# Mutating a helical minibinder against a CHAD domain

The starting design is a 94-residue minibinder that lays its first and third helices against a helical target, a CHAD domain-containing protein from Hymenobacter. Every structure and outcome here is computed, with no binding measurements behind it.

Target sequence: MRRERNRIQDELETVSSQLQLERRKTHPLEEALAVALQSPRAHQNKAYKLRKRLRAILAVLEHPQAEETTKLKGIAKLVAGALAGEDDPAQAFGA

Starting binder: MSERERETRRAIRELRRLLKRGLRKALGDDEKAPKYLGELINDLIKLAKKYKKLGKIRAIILAIIKFLKIVKKAVSFALAVRRAERGGARNNNQ

Co-folded model of the target and the binder:
Amino acid sequence: MRRERNRIQDELETVSSQLQLERRKTHPLEEALAVALQSPRAHQNKAYKLRKRLRAILAVLEHPQAEETTKLKGIAKLVAGALAGEDDPAQAFGA
Amino acid sequence: MSERERETRRAIRELRRLLKRGLRKALGDDEKAPKYLGELINDLIKLAKKYKKLGKIRAIILAIIKFLKIVKKAVSFALAVRRAERGGARNNNQ
């Protein structure tokens, strides 16, 4: 009886902790959204630039002008360049 | 042609097919782009596990996954901003 009650209590504490973690994640996002609405164009531009890089990767994949390994190297270069630009600690919200 | 070379060519073809299909879906529908990018990321994770012994190709797949996660986050947030703007503008004046 004592062990069963302790087990149920431990599960409740685990679920409660998970709920609090999710609330903490939600609150920072709401603040970021409120700040972002002061400059919505910056966030649209960031998404546009990243989507443009995806289109460049797709264009490499769709052209038959090179061997498969050459296409892979081209994709790796495009991805490496994009990741270097995203190493900025400002993340998706800065820019 | 060696067996390692055939497996490498197969892995590259599978990666190409997954990326092509997934990127066409994500670029073709802005509202569902985060969903389609998530599906592509999951497929690429499975591919990296399948070809774990092809270290160079696996490293490229993992780099693509990292990049797609960044894109998914940015696109998702841009959609949230756009929806907040429309919500403030009373959803098309109905």

On binder helix 1, Leu19, Leu23 and Leu27 cover a hydrophobic strip formed by target Leu54, Ile57, Leu58 and Leu61. From helix 3, Phe67 nestles beside that strip. Around the edges, binder Arg16, Arg24 and Asp30 form salt bridges to target Glu68, Glu62 and Arg51, respectively.

Every mutation is in the binder, and each mutant is compared with the parent, the best design so far.

## Ile12Arg

With Ile12Arg, would the binder hold the target more firmly?

Prediction: No, about as firmly as before. On helix 1, isoleucine touches target Glu68 and Leu72. Arginine keeps the leucine contact and hydrogen-bonds to target Thr69, apparently an even trade. The parent stays.

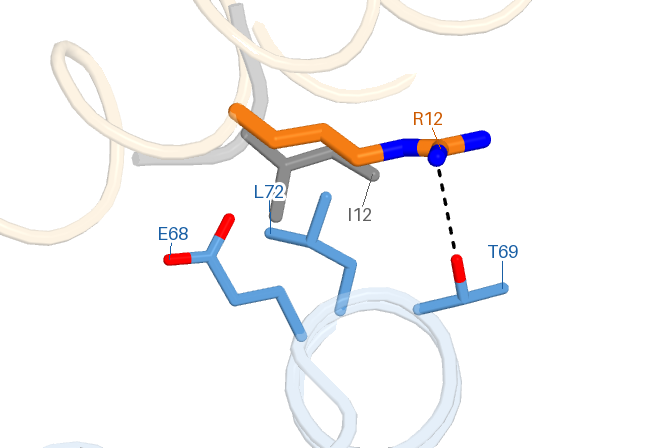
Ile12Arg beside target Glu68, Thr69 and Leu72, with the old side chain gray, the new one orange and target residues blue. The close-ups each come from a single predicted structure, whose polar contacts are dashed; a bond that most other predictions lack is treated as absent in the text.

## Ala63Gly

Is the Ala63Gly mutant worse at binding than the parent?

Prediction: Yes, worse. Both residues only graze target Val79 and Leu83, so local contacts explain little, though binder Phe77 loses target Phe93 farther along. Glycine's flexibility may loosen helix 3.

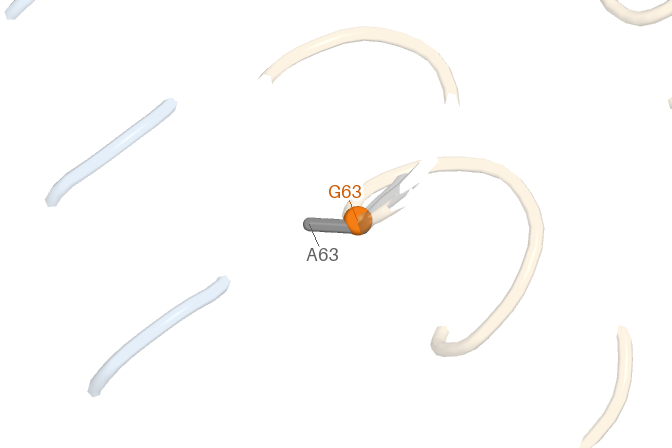
Ala63Gly, with the old binder overlaid on the new pose and no target residue near enough to draw.

## Arg24Lys and Phe67Gly

Do Arg24Lys and Phe67Gly together improve binding?

Prediction: No, binding is far worse, and the mutant cannot be placed reliably on the target. In the parent, Arg24 pairs with target Glu62, while Phe67 sits among target Leu50, Arg53, Leu54, Ile57, Val79, Ala82 and Leu83. Emptying that largely hydrophobic pocket is a plausible cause, but neither mutation is tested alone.

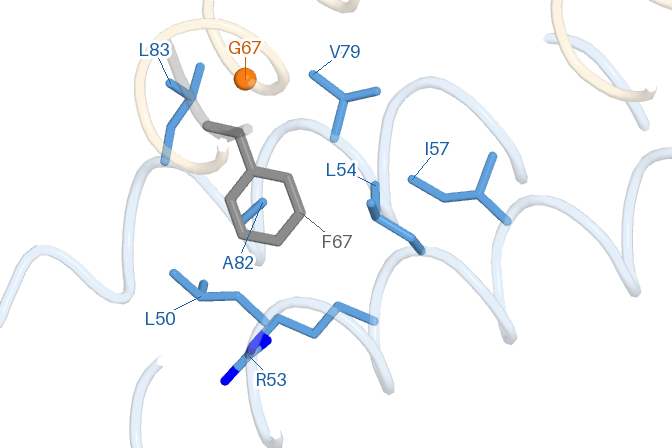
Phe67Gly among target Leu50, Arg53, Leu54, Ile57, Val79, Ala82 and Leu83.

## Leu27Gly

Is Leu27Gly worth pursuing for binding?

Prediction: No, it binds far worse. Leucine rests against target Arg51, Leu54 and Arg55, whereas glycine makes no lasting contact. Binder Leu23 also loses target Ile57. The mutation probably costs both packing and helix 1 stability.

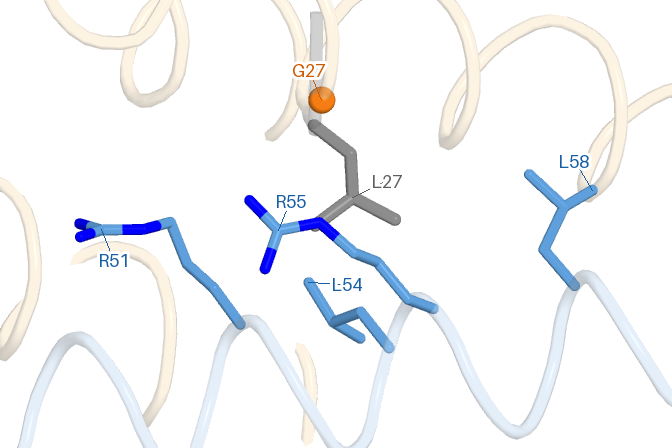
Leu27Gly facing target Arg51, Leu54, Arg55 and Leu58.

## Ile64Asn

Before Ile64Asn goes on the order sheet, does it hurt binding?

Prediction: No, it helps. Isoleucine on helix 3 leans on target Ile75, while the polar asparagine only brushes target Ile75 and Val79. The binder shifts, bringing its Lys56 against target Leu12, Glu13 and Ser16 and giving up some packing elsewhere. The benefit may come from this new seating, since asparagine's own contacts do not explain it. This mutant becomes the parent.

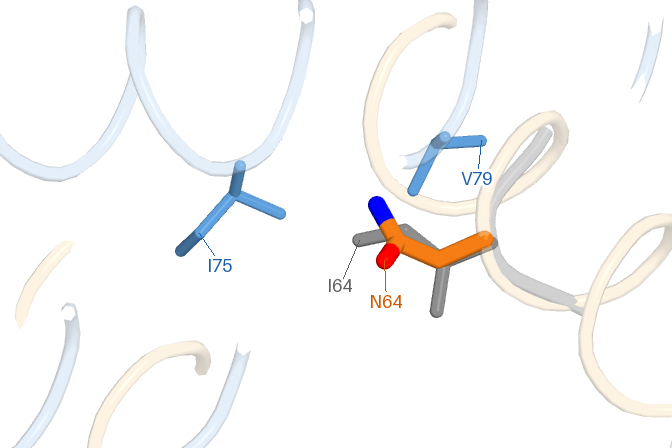
Ile64Asn near target Ile75 and Val79, with the old binder overlaid on the new pose.

## Leu23Met and Arg24Gln

Would Leu23Met with Arg24Gln give a firmer hold?

Prediction: No, a weaker one. Methionine keeps target Leu54 and Ile57 but loses target Leu58. Glutamine replaces the salt bridge to target Glu62 with a hydrogen bond, and the binder moves. Poorer coverage of the hydrophobic strip may contribute, though the two effects cannot be separated.

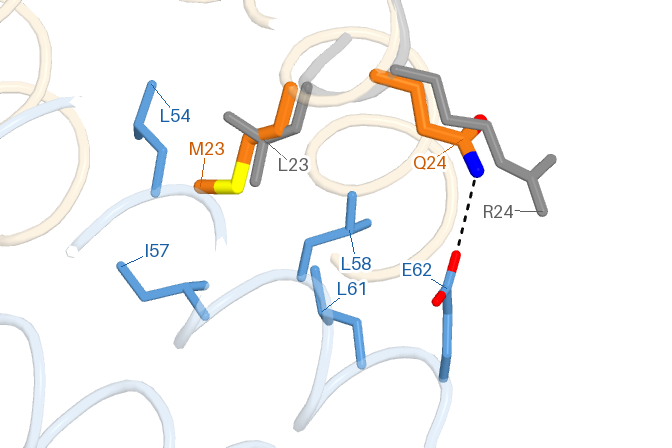
Leu23Met and Arg24Gln by target Leu54, Ile57, Leu58, Leu61 and Glu62, with the binders overlaid.

## Ile60Tyr and Val75Tyr

Does the mutant with Ile60Tyr and Val75Tyr bind worse than the parent?

Prediction: Yes, far worse. In the parent, Ile60 lies against target Val15, Ser16 and Leu19. Tyrosine instead meets target Leu72 and Ala76, hydrogen-bonding to the leucine's backbone. Binder Val75 only skims target Ala47, while its replacement reaches target Arg51. Despite these new contacts, the bulky rings may push helix 3 out of a better position.

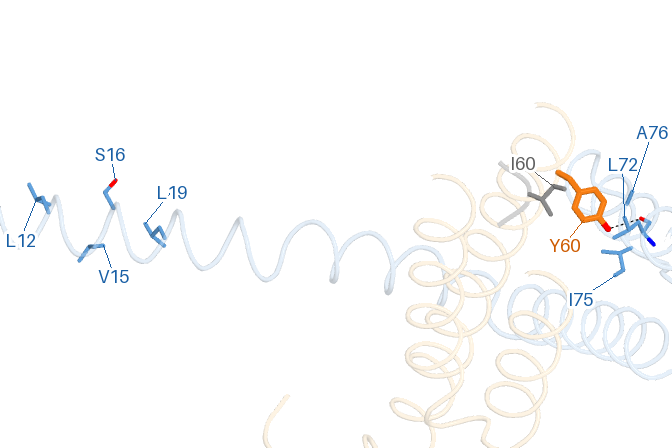
Ile60Tyr among target Leu12, Val15, Ser16, Leu19, Leu72, Ile75 and Ala76.

## Arg16Phe and Lys20Arg

Do Arg16Phe and Lys20Arg make the design bind better?

Prediction: Yes, binding goes up. Arg16 forms a salt bridge with target Glu68 but also sits near the positive target Lys71. Phenylalanine sheds that charge and packs against target Leu61, Glu68, Lys71, Leu72 and Ile75, while binder Arg13 takes over the salt bridge.

At position 20, arginine keeps target Glu62 and trades target Leu61 for Leu58, though its own charge lies near target Lys71. Fuller hydrophobic packing plausibly helps, but the gain belongs to the pair. Both mutations join Ile64Asn in the parent.

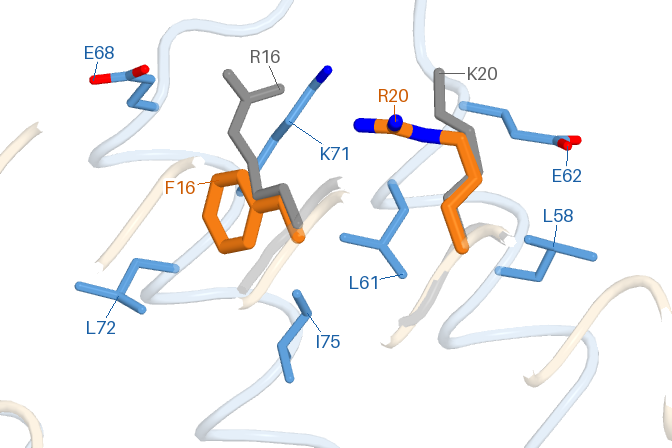
Arg16Phe and Lys20Arg against target Leu58, Leu61, Glu62, Glu68, Lys71, Leu72 and Ile75.

## Lys66Glu

Is Lys66Glu worth following up?

Prediction: Not for binding, which is essentially unchanged. Lysine on helix 3 hydrogen-bonds to target His27, whereas glutamate merely grazes target Leu83. The binder resettles, and new packing, including its Leu19 against target Ile75, may compensate.

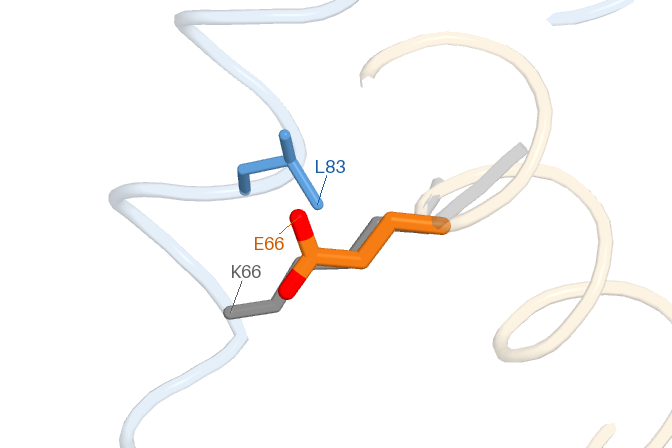
Lys66Glu near target Leu83, with the old binder overlaid on the new pose.

## Leu19Ala and Phe77Leu

Would ordering Leu19Ala with Phe77Leu cost any binding?

Prediction: No, the pair is essentially neutral. Alanine nearly loses leucine's contact with target Leu61. At position 77, leucine keeps target His43 and exchanges target Leu37 for Leu33 and Ala36. The shifted binder seems to accommodate both smaller side chains.

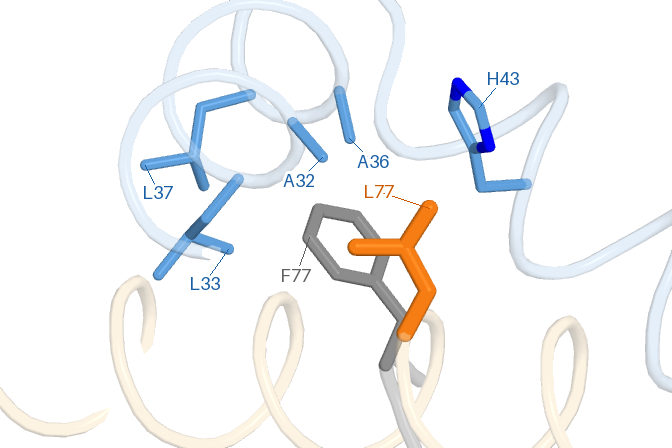
Phe77Leu beside target Ala32, Leu33, Ala36, Leu37 and His43.

## Arg13Tyr

With Arg13Tyr, would the binder grip more tightly?

Prediction: No, about as tightly as before. Tyrosine gives up the salt bridge to target Glu68 and hardly reaches that residue, while binder Ile12 gains contact with it. This helix 1 charge pair appears dispensable.

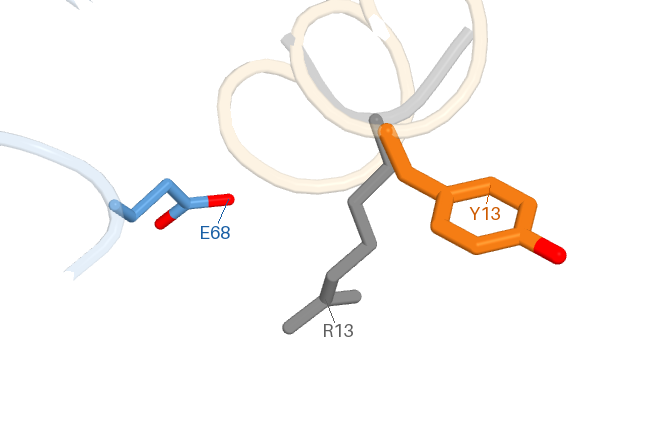
Arg13Tyr next to target Glu68.

## Lys73Trp and Asn91Met

Is the mutant carrying Lys73Trp and Asn91Met a weaker binder than the parent?

Prediction: No, they are comparable. Lysine touches target Leu33, but tryptophan finds no stable partner in the shifted pose. Position 91, in a loop, has none before or after. Added hydrophobic surface presumably offers little unless it meets the target.

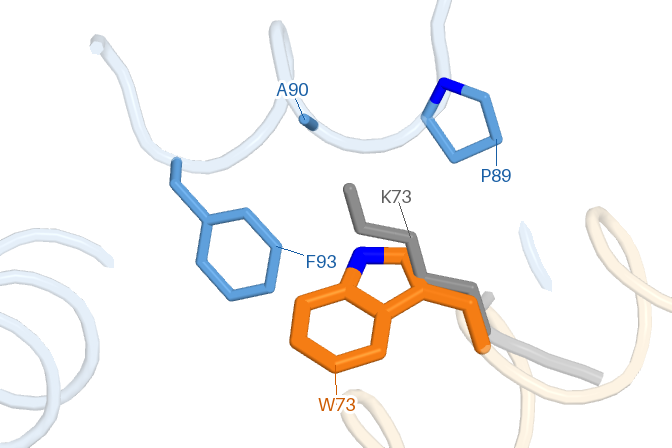
Lys73Trp with target Pro89, Ala90 and Phe93, the old binder overlaid on the new pose.

## Thr8Ser and Arg82Ala

Do Thr8Ser and Arg82Ala strengthen binding?

Prediction: No, it stays about the same. Thr8 only brushes target Gln9 and Leu12, and serine loses even that. Position 82 skims target Gln44 as either arginine or alanine. Both sites are peripheral, which probably explains their tolerance.

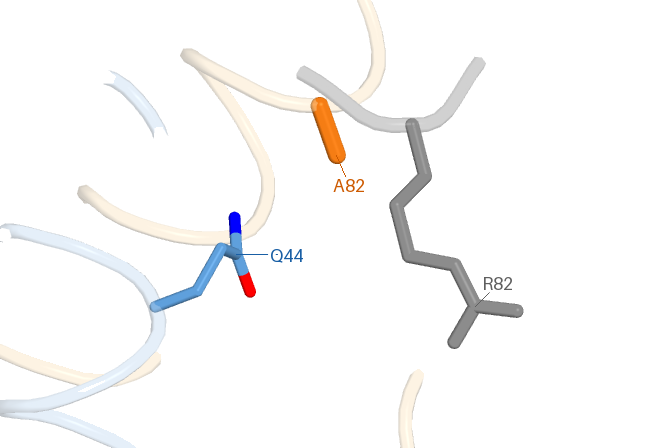
Arg82Ala near target Gln44.

## Lys66Ser and Phe77Pro

Is Lys66Ser with Phe77Pro worth pursuing?

Prediction: Not for binding, which holds level. Serine lets go of target His27, proline leaves target Leu37 and His43, and binder Ala78 loses its backbone hydrogen bond to target Gln44. Proline usually disrupts helices, so this stretch of helix 3 may contribute little.

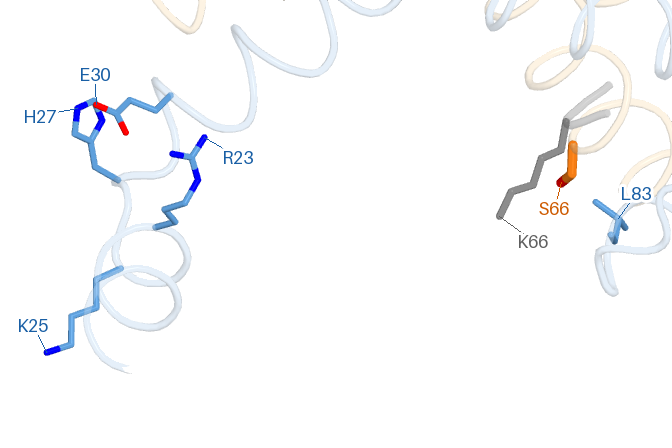
Lys66Ser with target Arg23, Lys25, His27, Glu30 and Leu83.

## Arg20Leu

Before Arg20Leu is ordered, is there a binding penalty?

Prediction: No, it is essentially neutral. Leucine keeps target Glu62, loses target Leu58 and removes the positive charge near target Lys71. Reduced repulsion may offset the lost packing.

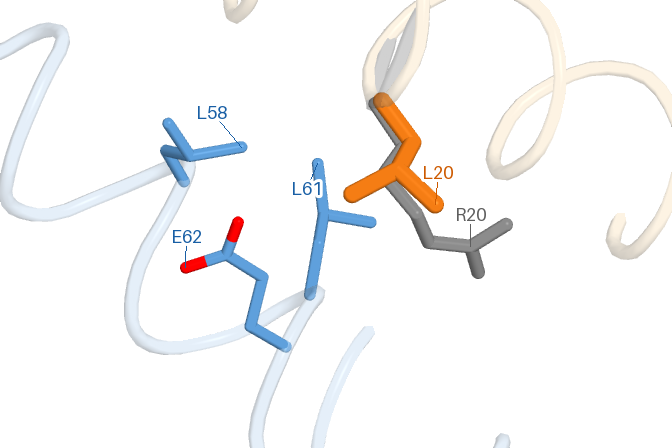
Arg20Leu by target Leu58, Leu61 and Glu62, with the binders overlaid.

## Leu23Phe and Arg24Phe

Would Leu23Phe and Arg24Phe tighten the hold on the target?

Prediction: No, it is about as firm as before. Phe23 covers target Leu54, Ile57 and Leu58, just as leucine does. Phe24 loses arginine's contacts, but the binder shifts and its Arg20 picks up the salt bridge to target Glu62, perhaps making up the difference.

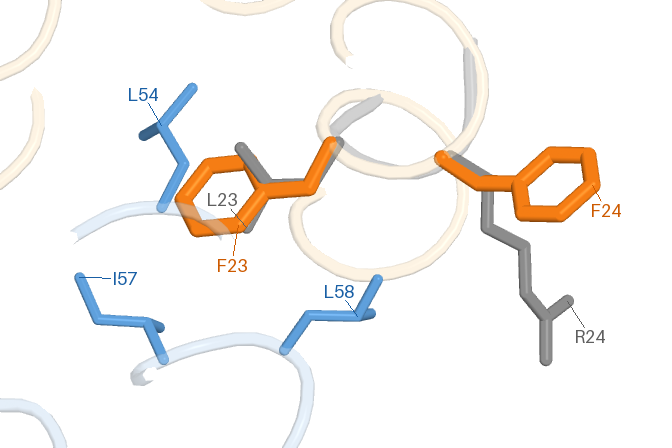
Leu23Phe and Arg24Phe near target Leu54, Ile57 and Leu58, with the binders overlaid.

## Lys56Glu

Does the Lys56Glu mutant bind less well than the parent?

Prediction: No, the two are comparable. Lysine lies against target Leu12, Glu13 and Ser16, and glutamate keeps none of these contacts. Either the patch matters little, or new helix 1 packing against target Leu72 and Ile75 compensates.

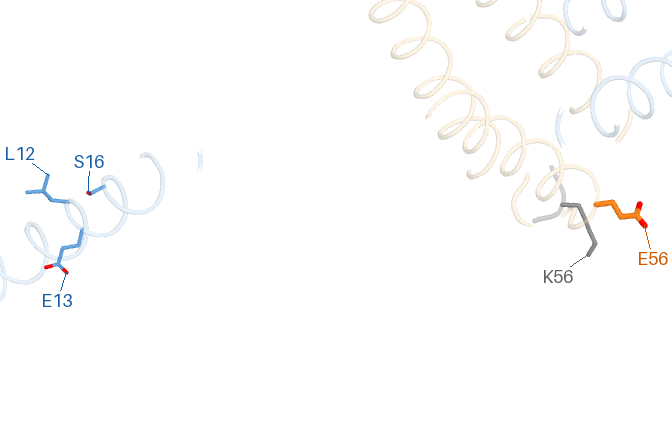
Lys56Glu facing target Leu12, Glu13 and Ser16.

## Lys56Gln and Ile57Tyr

Does binding improve with Lys56Gln and Ile57Tyr?

Prediction: No, it remains about the same. Glutamine also leaves target Leu12, Glu13 and Ser16, and tyrosine loses isoleucine's contact with target Leu12. Nothing is gained elsewhere, which suggests that these contacts are optional.

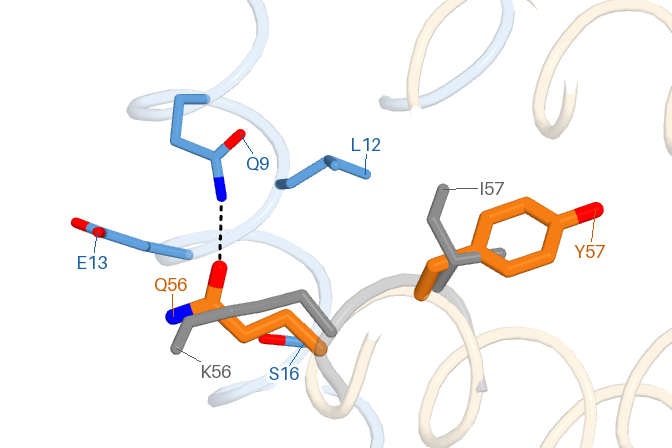
Lys56Gln and Ile57Tyr near target Gln9, Leu12, Glu13 and Ser16.

## Phe77Pro

Is Phe77Pro worth pursuing on its own?

Prediction: Not for binding, which is about unchanged. Proline keeps target His43 but loses target Leu37, while helix 1 picks up contacts elsewhere. As in the earlier paired mutants, position 77 does not seem to need an aromatic ring.

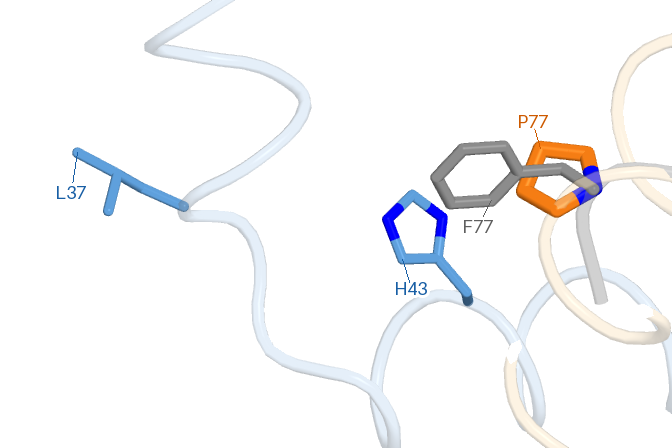
Phe77Pro beside target Leu37 and His43.

## The final design: Arg16Phe, Lys20Arg and Ile64Asn

The best design carries Arg16Phe, Lys20Arg and Ile64Asn. It is predicted to bind far better than the starting design, and its interface is modelled with confidence.

Final binder: MSERERETRRAIRELFRLLRRGLRKALGDDEKAPKYLGELINDLIKLAKKYKKLGKIRAIILANIKFLKIVKKAVSFALAVRRAERGGARNNNQ

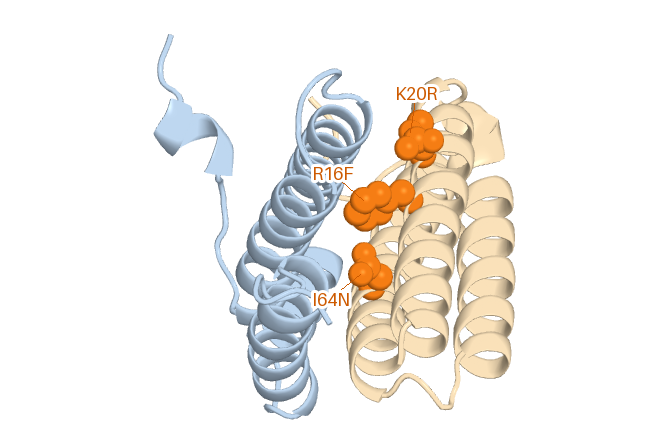
The final complex, with the target pale blue, the binder pale orange and side chains that differ from the start as orange spheres.

## What this target wants

The predictions favor hydrophobic coverage of target Leu54, Ile57, Leu58 and their neighbors. Binder Leu27 has the clearest support, since replacing it alone with glycine is very costly. Leucine or phenylalanine can cover the strip from position 23, and Phe67 appears to anchor helix 3, although both inferences rest on paired mutations.

They also favor asparagine over isoleucine at binder position 64, and Phe16 together with Arg20. Leucine serves about as well at 20, hinting that the ring lying against target Leu61, Leu72 and Ile75 matters more. Binder positions 13, 56, 66 and 77 tolerate changes in chemistry, even when contacts disappear.

The changes to avoid are glycine at binder positions 27 and 63, and probably 67, along with paired tyrosines at 60 and 75 and the combination of Leu23Met with Arg24Gln. In these models, a well-filled hydrophobic center seems to count for more than any one polar contact at the rim.